# Substitutions in a nanobody designed against a clostridial protein

The target was a putative Se/S carrier protein-like domain-containing protein from Clostridia.

Target sequence: MKENKTFLATFLSVSHAVKFEKVLKQAGYYTYSIPVPREISSSCGIAVRFTGESTDFIEGFVKTHKLQMDRLYEVKENEDTGKKSYMLISDKP

Starting nanobody, numbered sequentially rather than by an antibody scheme: QVKLQQSGGGLVQPGGSLRLSCAASESFSGNHAMGWYRQAPGNQRELVATILSDGSAYYADSVKGRFTISRDNAKNTVYLQMNNLEPGDTAVYYCNLRVLRSAGYTENYWGQGTQVTVSS

In silico complex, binder last:
């Protein structure tokens, strides 16, 4: 299955973000850290952007691998302008 | 194109054991994961176990302590040893390989599926 979606996860601690990125990279996800986009938060922080199969697969992966995150967004890009929008999927405690 | 060939599975009584195998048609040295998902009728496919490129293994809570994932790199094969099987383990089990490609995208490959039925 080659169809991938783009996701962005936010975190309440740097250590959660570091582990999340490391585990996803080792699991074969295209993954990298970015500053939290201003569109979704006015607070500083680190986010992890990655490609994945679907919401259900990613939530299952996160649960099975005991990864912690604050929020999960799907990233949509307007093909004409290149502008990104962030659709909240999960407000995980 | 990578092919995943599954073997094992079948009908077993509660408390019994089965071993699933999944052979990949080629080896991978970069970041990747192999693992098992399962799907019962009326349910969404769920992750059961993974083994990452560094050898780390992870398990769904429902199977932890009963299932063991392992890998034979020489044979490009991943195994799932399933002990103390319960009726709730009844599902089609799918082998999965997730590979990070040089173009910066992730590819998934799936085995054909094998039925595991736990029934008295």
């Amino acid at each position: 299955m080659k169809e991938n979606k783009t996701f962005l996860a936010t975190f309440l601690s740097v250590s959660h973000a570091v582990k999340f990125e490391k585990v996803l990279k080792q699991a074969g996800y295209y993954t990298y850290s970015i500053p939290v986009p201003r569109e979704i938060s006015s607070s500083c922080g680190i986010a992890v952007r990655f490609t994945g199969e679907s919401t259900d697969f990613i939530e299952g992966f996160v649960k099975t691998h005991k990864l912690q995150m604050d929020r999960l967004y799907e990233v949509k890009e307007n093909e004409d302008t290149g502008k990104k929008s962030y659709m909240l999927i999960s407000d995980k405690p | 194109q990578v092919k995943l060939q599954q073997s094992g599975g079948g009908l077993v009584q509660p408390g019994g054991s089965l071993r699933l195998s999944c052979a990949a048609s080629e080896s991978f040295s970069g970041n990747h994961a192999m693992g098992w998902y399962r799907q019962a009728p009326g349910n969404q496919r769920e992750l059961v176990a993974t083994i990452l490129s560094d050898g780390s293994a992870y398990y769904a809570d429902s199977v932890k302590g009963r299932f063991t994932i392992s890998r034979d790199n020489a044979k490009n094969t991943v195994y799932l040893q399933m002990n103390n099987l319960e009726p709730g383990d009844t599902a089609v089990y799918y082998c999965n390989l997730r590979v990070l490609r040089s173009a910066g995208y992730t590819e998934n490959y799936w085995g054909q599926g094998t039925q595991v039925t736990v029934s008295s």

All structures and outcomes described here were computed, and none was measured in a laboratory.

Variant 1. What Y58M did to predicted binding was weaken it greatly. In the starting design, Tyr58 of the binder's CDR2 lay against the target's His65. With methionine there, no reliable complex emerged. A flexible chain may have been a poor replacement for a flat ring beside the histidine.

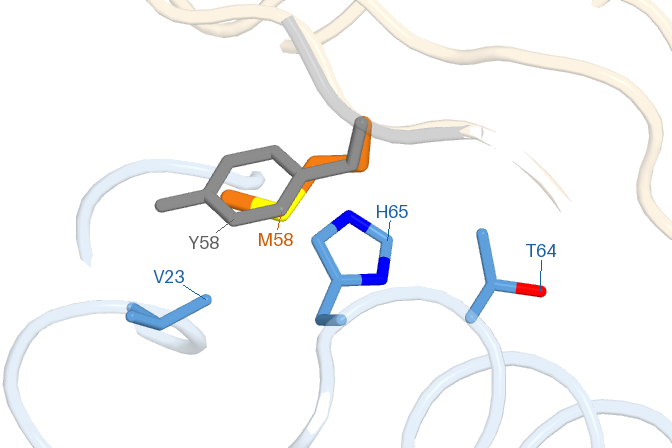
Y58M overlaid on the earlier pose near target Val23, Thr64 and His65, with the old side chain gray, the new one orange and target residues blue. Throughout, dashed lines are the polar contacts of just the one model drawn; some don't hold up in repeat predictions, and the text doesn't count them.

Variant 2. In simulations, Y58L/R98L was predicted to bind far less favorably than the running best, still the starting design. Arg98 in CDR3 had rested on the target's Gly28 and Tyr29, hydrogen-bonded to Tyr29 and formed a salt bridge with Glu53. The leucines removed both its polar group and the ring facing His65. The placement became uncertain, and either change could have been responsible.

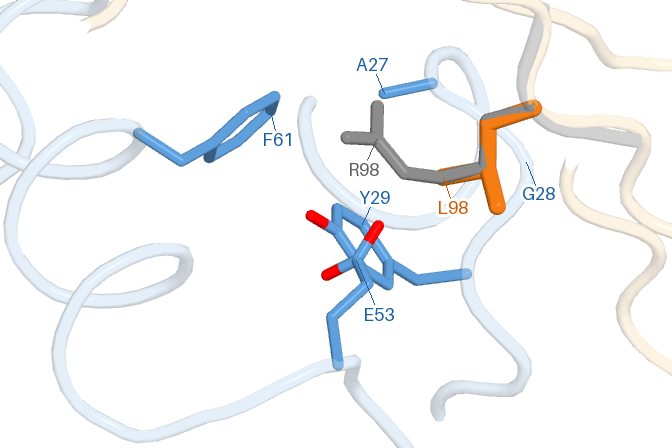
R98L overlaid on the earlier pose near target Gly28, Tyr29 and Glu53.

Variant 3. Checked in silico, D54Y looked like a large downgrade. Asp54 in CDR2 had touched and hydrogen-bonded to the target's Gln26, whereas the variant had no dependable binding position. A short carboxylate accepts hydrogen bonds readily from glutamine, and the much longer tyrosine probably could not reproduce that geometry.

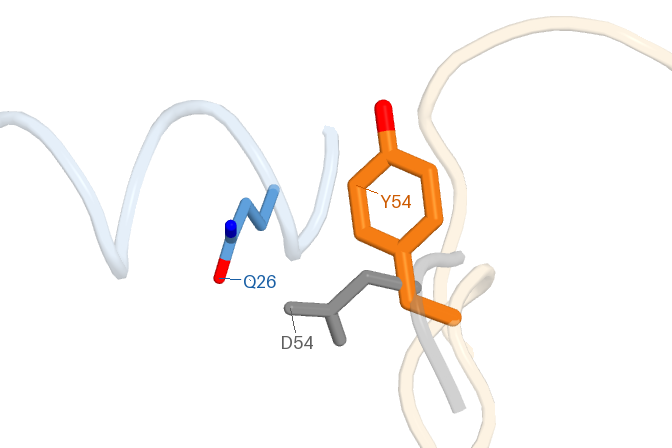
D54Y beside target Gln26.

Variant 4. The predicted effect of R98Y on target engagement was a sharp reduction, with no trustworthy arrangement of the two proteins. Tyrosine could in principle cover the target's Gly28 and Tyr29, but it had no positive charge to offer Glu53. This single substitution suggested that the site needed arginine's charge or reach as well as its bulk.

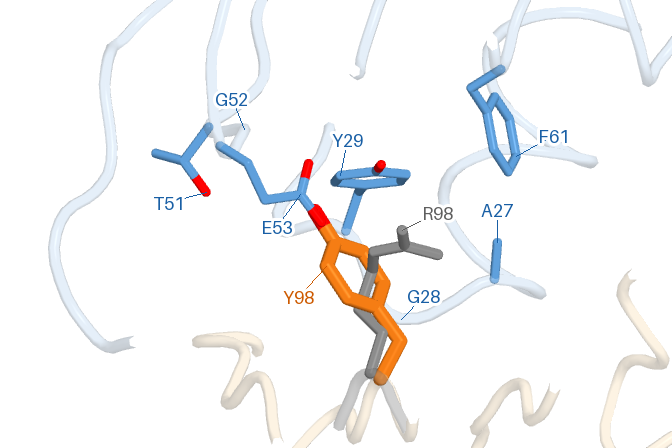
R98Y overlaid on the earlier pose near target Gly28, Tyr29 and Glu53.

Variant 5. D54S/Y58V made modelled binding much weaker. Both CDR2 side chains became smaller, so serine may have fallen short of the target's Gln26 while valine offered little surface to His65. The complex was too uncertain to show which mattered more.

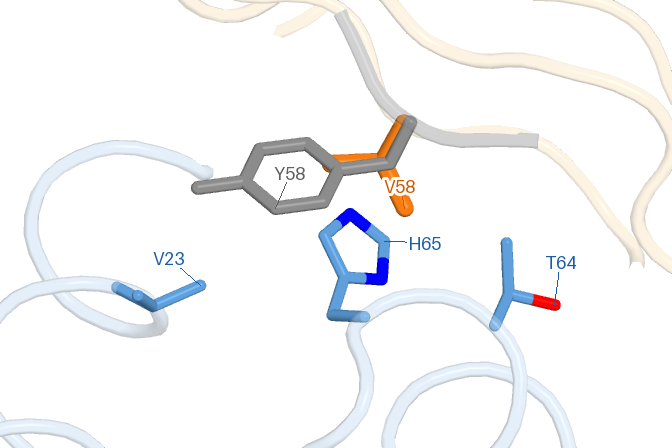
Y58V overlaid on the earlier pose near target Val23, Thr64 and His65.

Variant 6. Following H32F, the nanobody was predicted to bind about as strongly as before. Histidine and phenylalanine at this CDR1 position both merely grazed the target's Gln26, Ala27 and Gly28. Two hydrogen bonds to the target backbone disappeared, from binder Asn31 to Lys25 and from binder Asn108 to Met1, at little apparent cost. The substitution was not retained at this step.

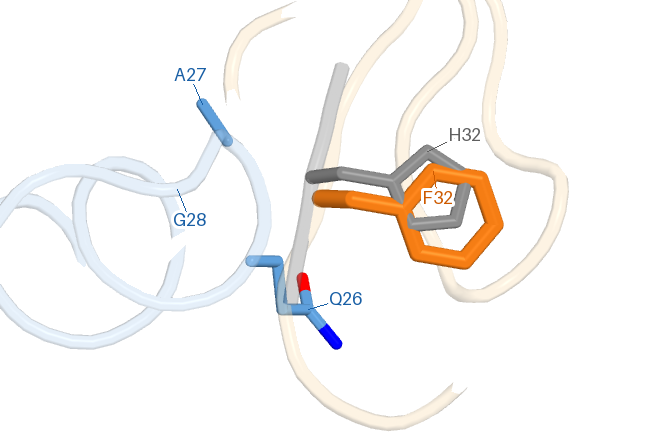
H32F beside target Gln26, Ala27 and Gly28.

Variant 7. What L52Q/T106L did to computed binding was weaken it severely, leaving the placement unresolved. Leu52 in CDR2 had nestled against the target's Gln26 and Ala27, and Thr106 in CDR3 had hydrogen-bonded to the backbone of Gly28 and Tyr30. The pair made a hydrophobic contact polar and removed a bonding hydroxyl, either of which could have been costly.

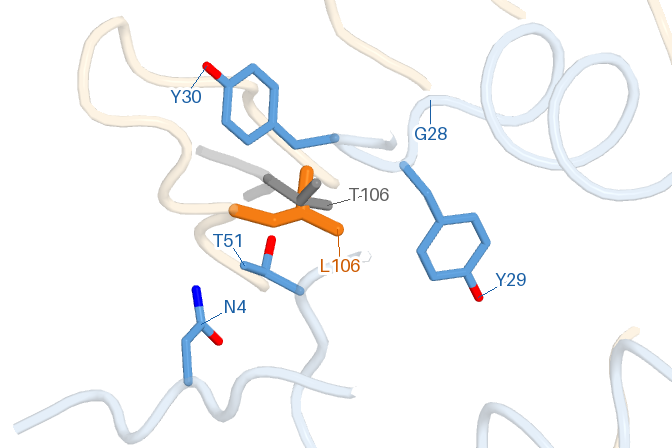
T106L near target Gly28, Tyr29 and Tyr30.

Variant 8. In simulations, L52I was predicted to bind less favorably than the running best. Isoleucine still met the target's Gln26 and Ala27, and binder Ser53 gained contact with Gln26. However, binder Thr50 lost its hydrogen bond to target His65, and binder Lys64 came close to the similarly charged target Lys66. Branching nearer the backbone may have nudged CDR2 out of its preferred fit.

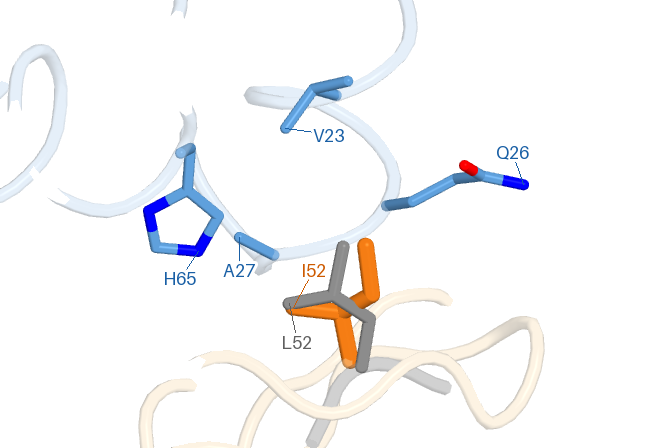
L52I near target Gln26, Ala27 and His65.

Variant 9. Checked in silico, N108D appeared to be a major step down. Asn108 in CDR3 had touched and hydrogen-bonded to the target's Glu53, and had formed a backbone bond with Met1. Aspartate lost these contacts and set a negative charge beside Glu53, whose salt bridge to binder Arg98 also broke. Binder Leu52 replaced Thr50 in packing against target His65. Because the side chain hardly changed in shape, repulsion was the likeliest explanation.

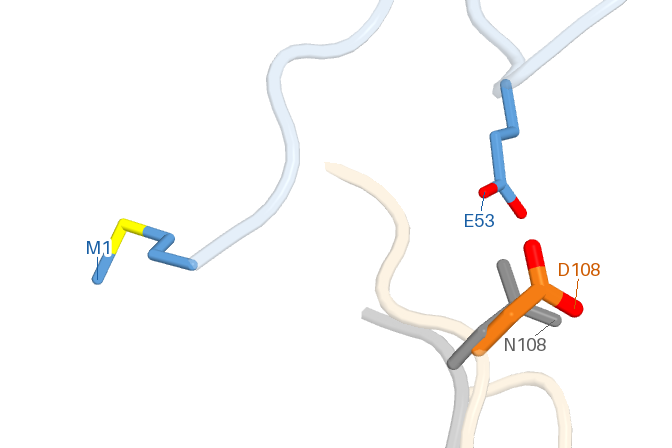
N108D near target Met1 and Glu53.

Variant 10. The computed effect of H32F/G104P on target engagement was a clear improvement, and this variant became the running best. Phe32 again only brushed the target, and binder Asn31 again lost its bond to target Lys25. In CDR3, Gly104 had scarcely reached the target's Tyr30, but proline packed against it, as did the neighboring Ala103. Proline supplies a nonpolar ring and restricts loop motion. Since H32F alone had been neutral, G104P probably drove the gain, although it was never tested without Phe32.

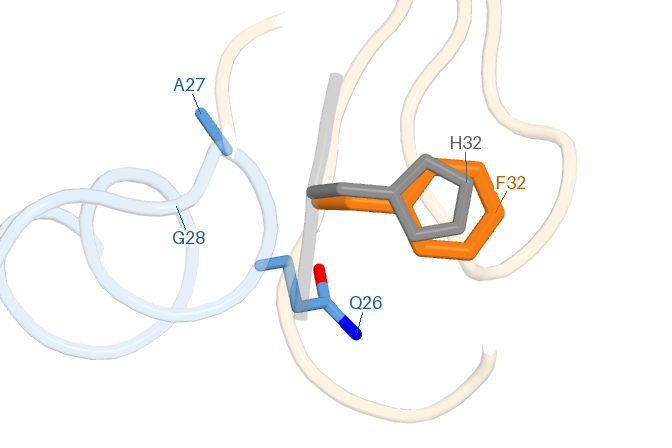
H32F beside target Gln26, Ala27 and Gly28.

Variant 11. R98W/T106H made predicted binding far weaker. Tryptophan spread across the target's Gly28, Tyr29, Gly52 and Glu53 and bonded to the Gly28 backbone, but could not form arginine's salt bridge. His106 bonded to target Thr51 in place of the Gly28 and Tyr30 backbone. The binder shifted, and its Asp54 lost the hydrogen bond to target Gln26. The new contacts apparently did not compensate for the old ones.

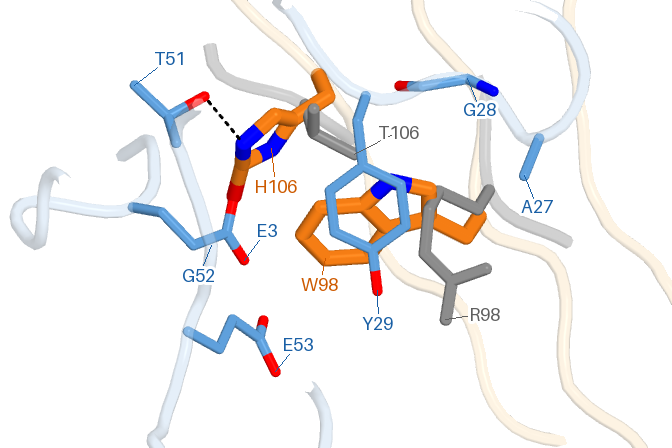
R98W/T106H near target Gly28, Tyr29, Thr51 and Glu53.

Variant 12. Following V99H/N108E, the nanobody was expected to bind much more weakly, and it found no credible position on the target. Val99 in CDR3 had made only glancing contact with target Gly28. Glutamate at 108 may have repelled target Glu53, as aspartate seemed to, but a contribution from the larger His99 could not be excluded.

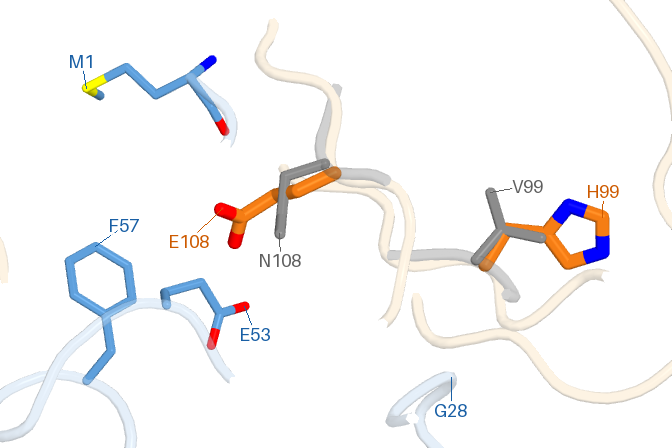
V99H/N108E overlaid on the earlier pose near target Met1, Gly28 and Glu53.

Variant 13. What T106D did to modelled binding was reduce it drastically, with no well-defined complex remaining. Thr106 had bonded to the target backbone at Gly28 and Tyr30. A threonine hydroxyl can both donate and accept hydrogen bonds, whereas charged aspartate only accepts them and is costly to bury. Either difference could have accounted for the loss.

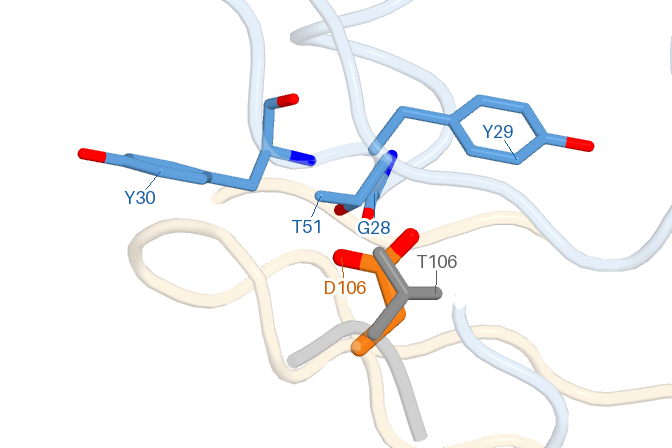
T106D overlaid on the earlier pose near target Gly28, Tyr30 and Thr51.

Variant 14. In simulations, L52H/R98S was predicted to bind much less favorably than the running best and could not be placed reliably. Histidine put a polar ring where leucine had met the target's Gln26 and Ala27. Serine lacked the length and charge with which Arg98 had spanned target Ala27 to Tyr29 and reached Glu53. The result agreed with earlier changes at both positions without separating their effects.

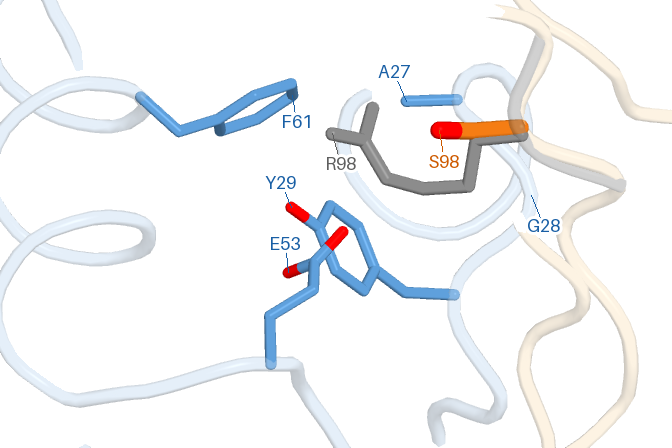
R98S overlaid on the earlier pose near target Ala27, Gly28, Tyr29 and Glu53.

Variant 15. Checked in silico, F32V looked like a downgrade. Phe32 had lightly touched the target's Gln26, Ala27 and Gly28, while valine skimmed only Gln26. Such faint contacts hardly explained the decline. A ring here, whether histidine or phenylalanine, may have helped support the binder's own loops.

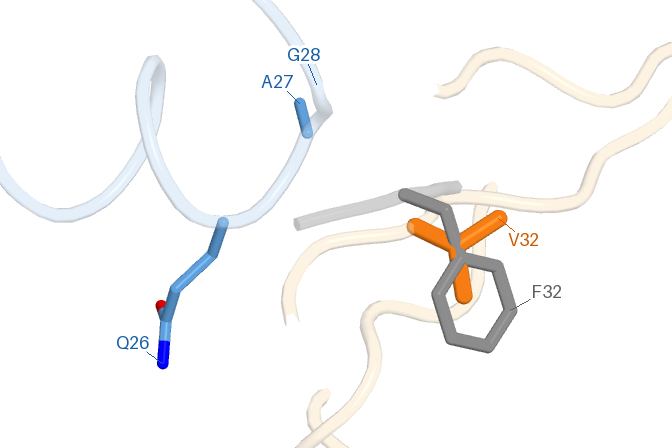
F32V beside target Gln26, Ala27 and Gly28.

Variant 16. The predicted effect of E107Q on target engagement was negligible, and it was not carried forward. Glu107 in CDR3 had formed a salt bridge with target Lys2 in the starting design, but had no persistent partner in the running best. Glutamine had none either, so the charge seemed dispensable. A new backbone hydrogen bond between binder Thr106 and target Asn4 brought no evident benefit.

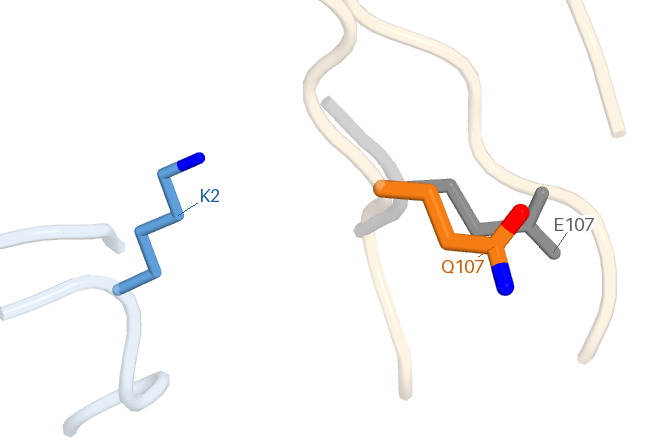
E107Q near target Lys2.

Variant 17. Y58R/L100R made computed binding substantially weaker. Arg58 still lay against the target's His65. Leu100 in CDR3 had rested against target Gly28 and Tyr30, and its replacement kept the Tyr30 contact while forming a backbone bond with Gly28. Binder Lys64 again approached target Lys66. That repulsion or the missing tyrosine ring may have contributed, but the contacts did not fully account for so large a loss.

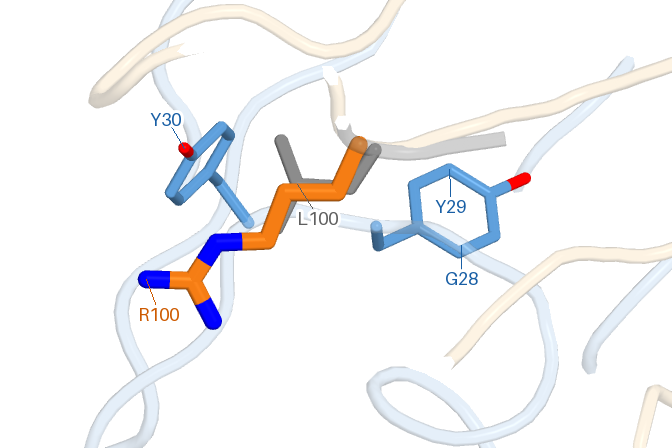
L100R near target Gly28, Tyr29 and Tyr30.

Variant 18. Following L100E/Y105K, the nanobody was predicted to bind far more weakly. Glu100 stayed against target Tyr30 and bonded to Tyr32 but left Gly28, while CDR3 position 105 had no lasting contact before or after. The binder moved, bringing CDR1 onto the target's Gly28 and Tyr30 and away from Lys25 and Ala27. Its framework residue Leu47 also left target Thr64. The new charges may have favored this poorer arrangement, though neither was tested alone.

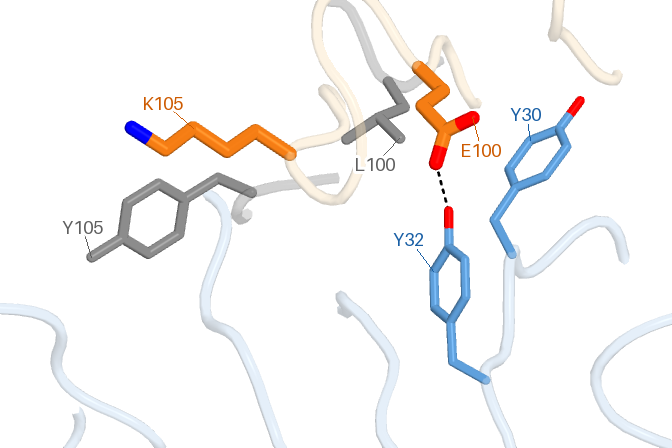
L100E/Y105K near target Tyr30 and Tyr32, with the old binder overlaid on the new pose.

Variant 19. What L100T did to predicted binding was strengthen it greatly, giving a new running best. Threonine kept leucine's contact with target Tyr30 and added hydrogen bonds to the backbone of Gly28, Tyr29 and Tyr30, including a backbone-to-backbone bond with Gly28. Binder Tyr105 settled against target Lys2. Binder Thr106 gave up its bond to Gly28 but leaned against Tyr29 and paired with the Glu3 backbone. A short, uncharged side chain with a hydroxyl apparently let CDR3 fit this loop more closely than leucine, arginine or glutamate had.

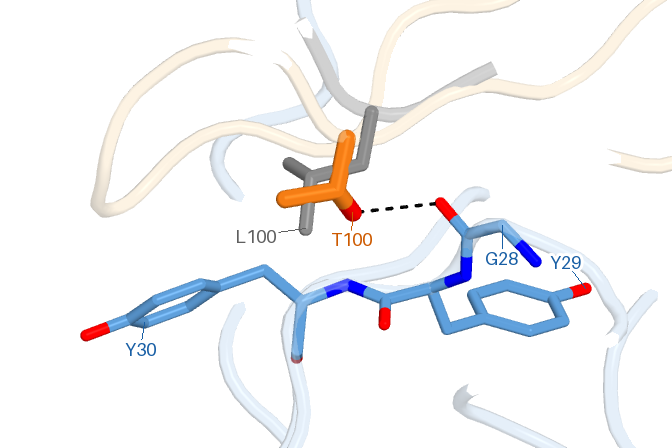
L100T near target Gly28, Tyr29 and Tyr30.

The best design overall carried H32F/L100T/G104P. Its interface was predicted with confidence, and its computed binding was far better than that of the starting nanobody.

Final sequence: QVKLQQSGGGLVQPGGSLRLSCAASESFSGNFAMGWYRQAPGNQRELVATILSDGSAYYADSVKGRFTISRDNAKNTVYLQMNNLEPGDTAVYYCNLRVTRSAPYTENYWGQGTQVTVSS

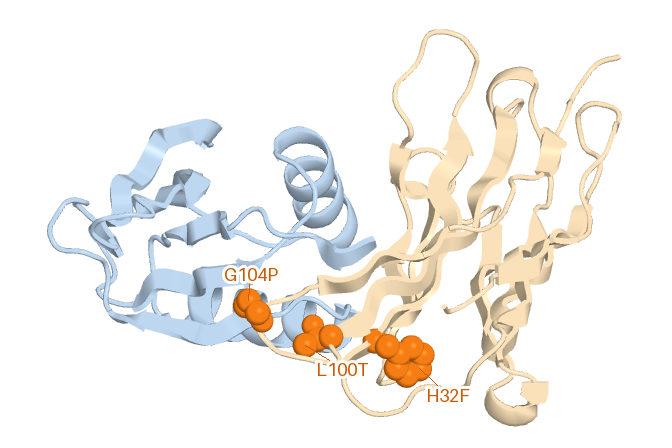
The final complex, with the target pale blue, the binder pale orange and the side chains that differ from the start shown as orange spheres.

The predictions favored a close fit between CDR3 and the target's Gly28 to Tyr30 loop, with threonines at binder positions 100 and 106 bonding to its backbone and proline at 104 against Tyr30. Target Glu53 was best served by the positive Arg98 and the neutral Asn108. In CDR2, the models preferred Leu52 against target Gln26 and Ala27, Asp54 bonded to Gln26, and the ring of Tyr58 against His65, which Thr50 also hydrogen-bonded. A ring was preferred to valine at binder position 32, while the charge at 107 mattered little.

The framework completed the modelled interface, with Tyr37 and Trp110 on target Phe57, Leu47 on Thr64, Gln44 bonded to Asp56 and Asp61 paired with Lys66, although none of these was varied. The predictions argued against acidic residues at binder positions 106 and 108, against replacing Arg98 or Tyr58, and against even a modest change of shape at 52. Variants with a charged residue at 100 also fared poorly, though always alongside a second substitution.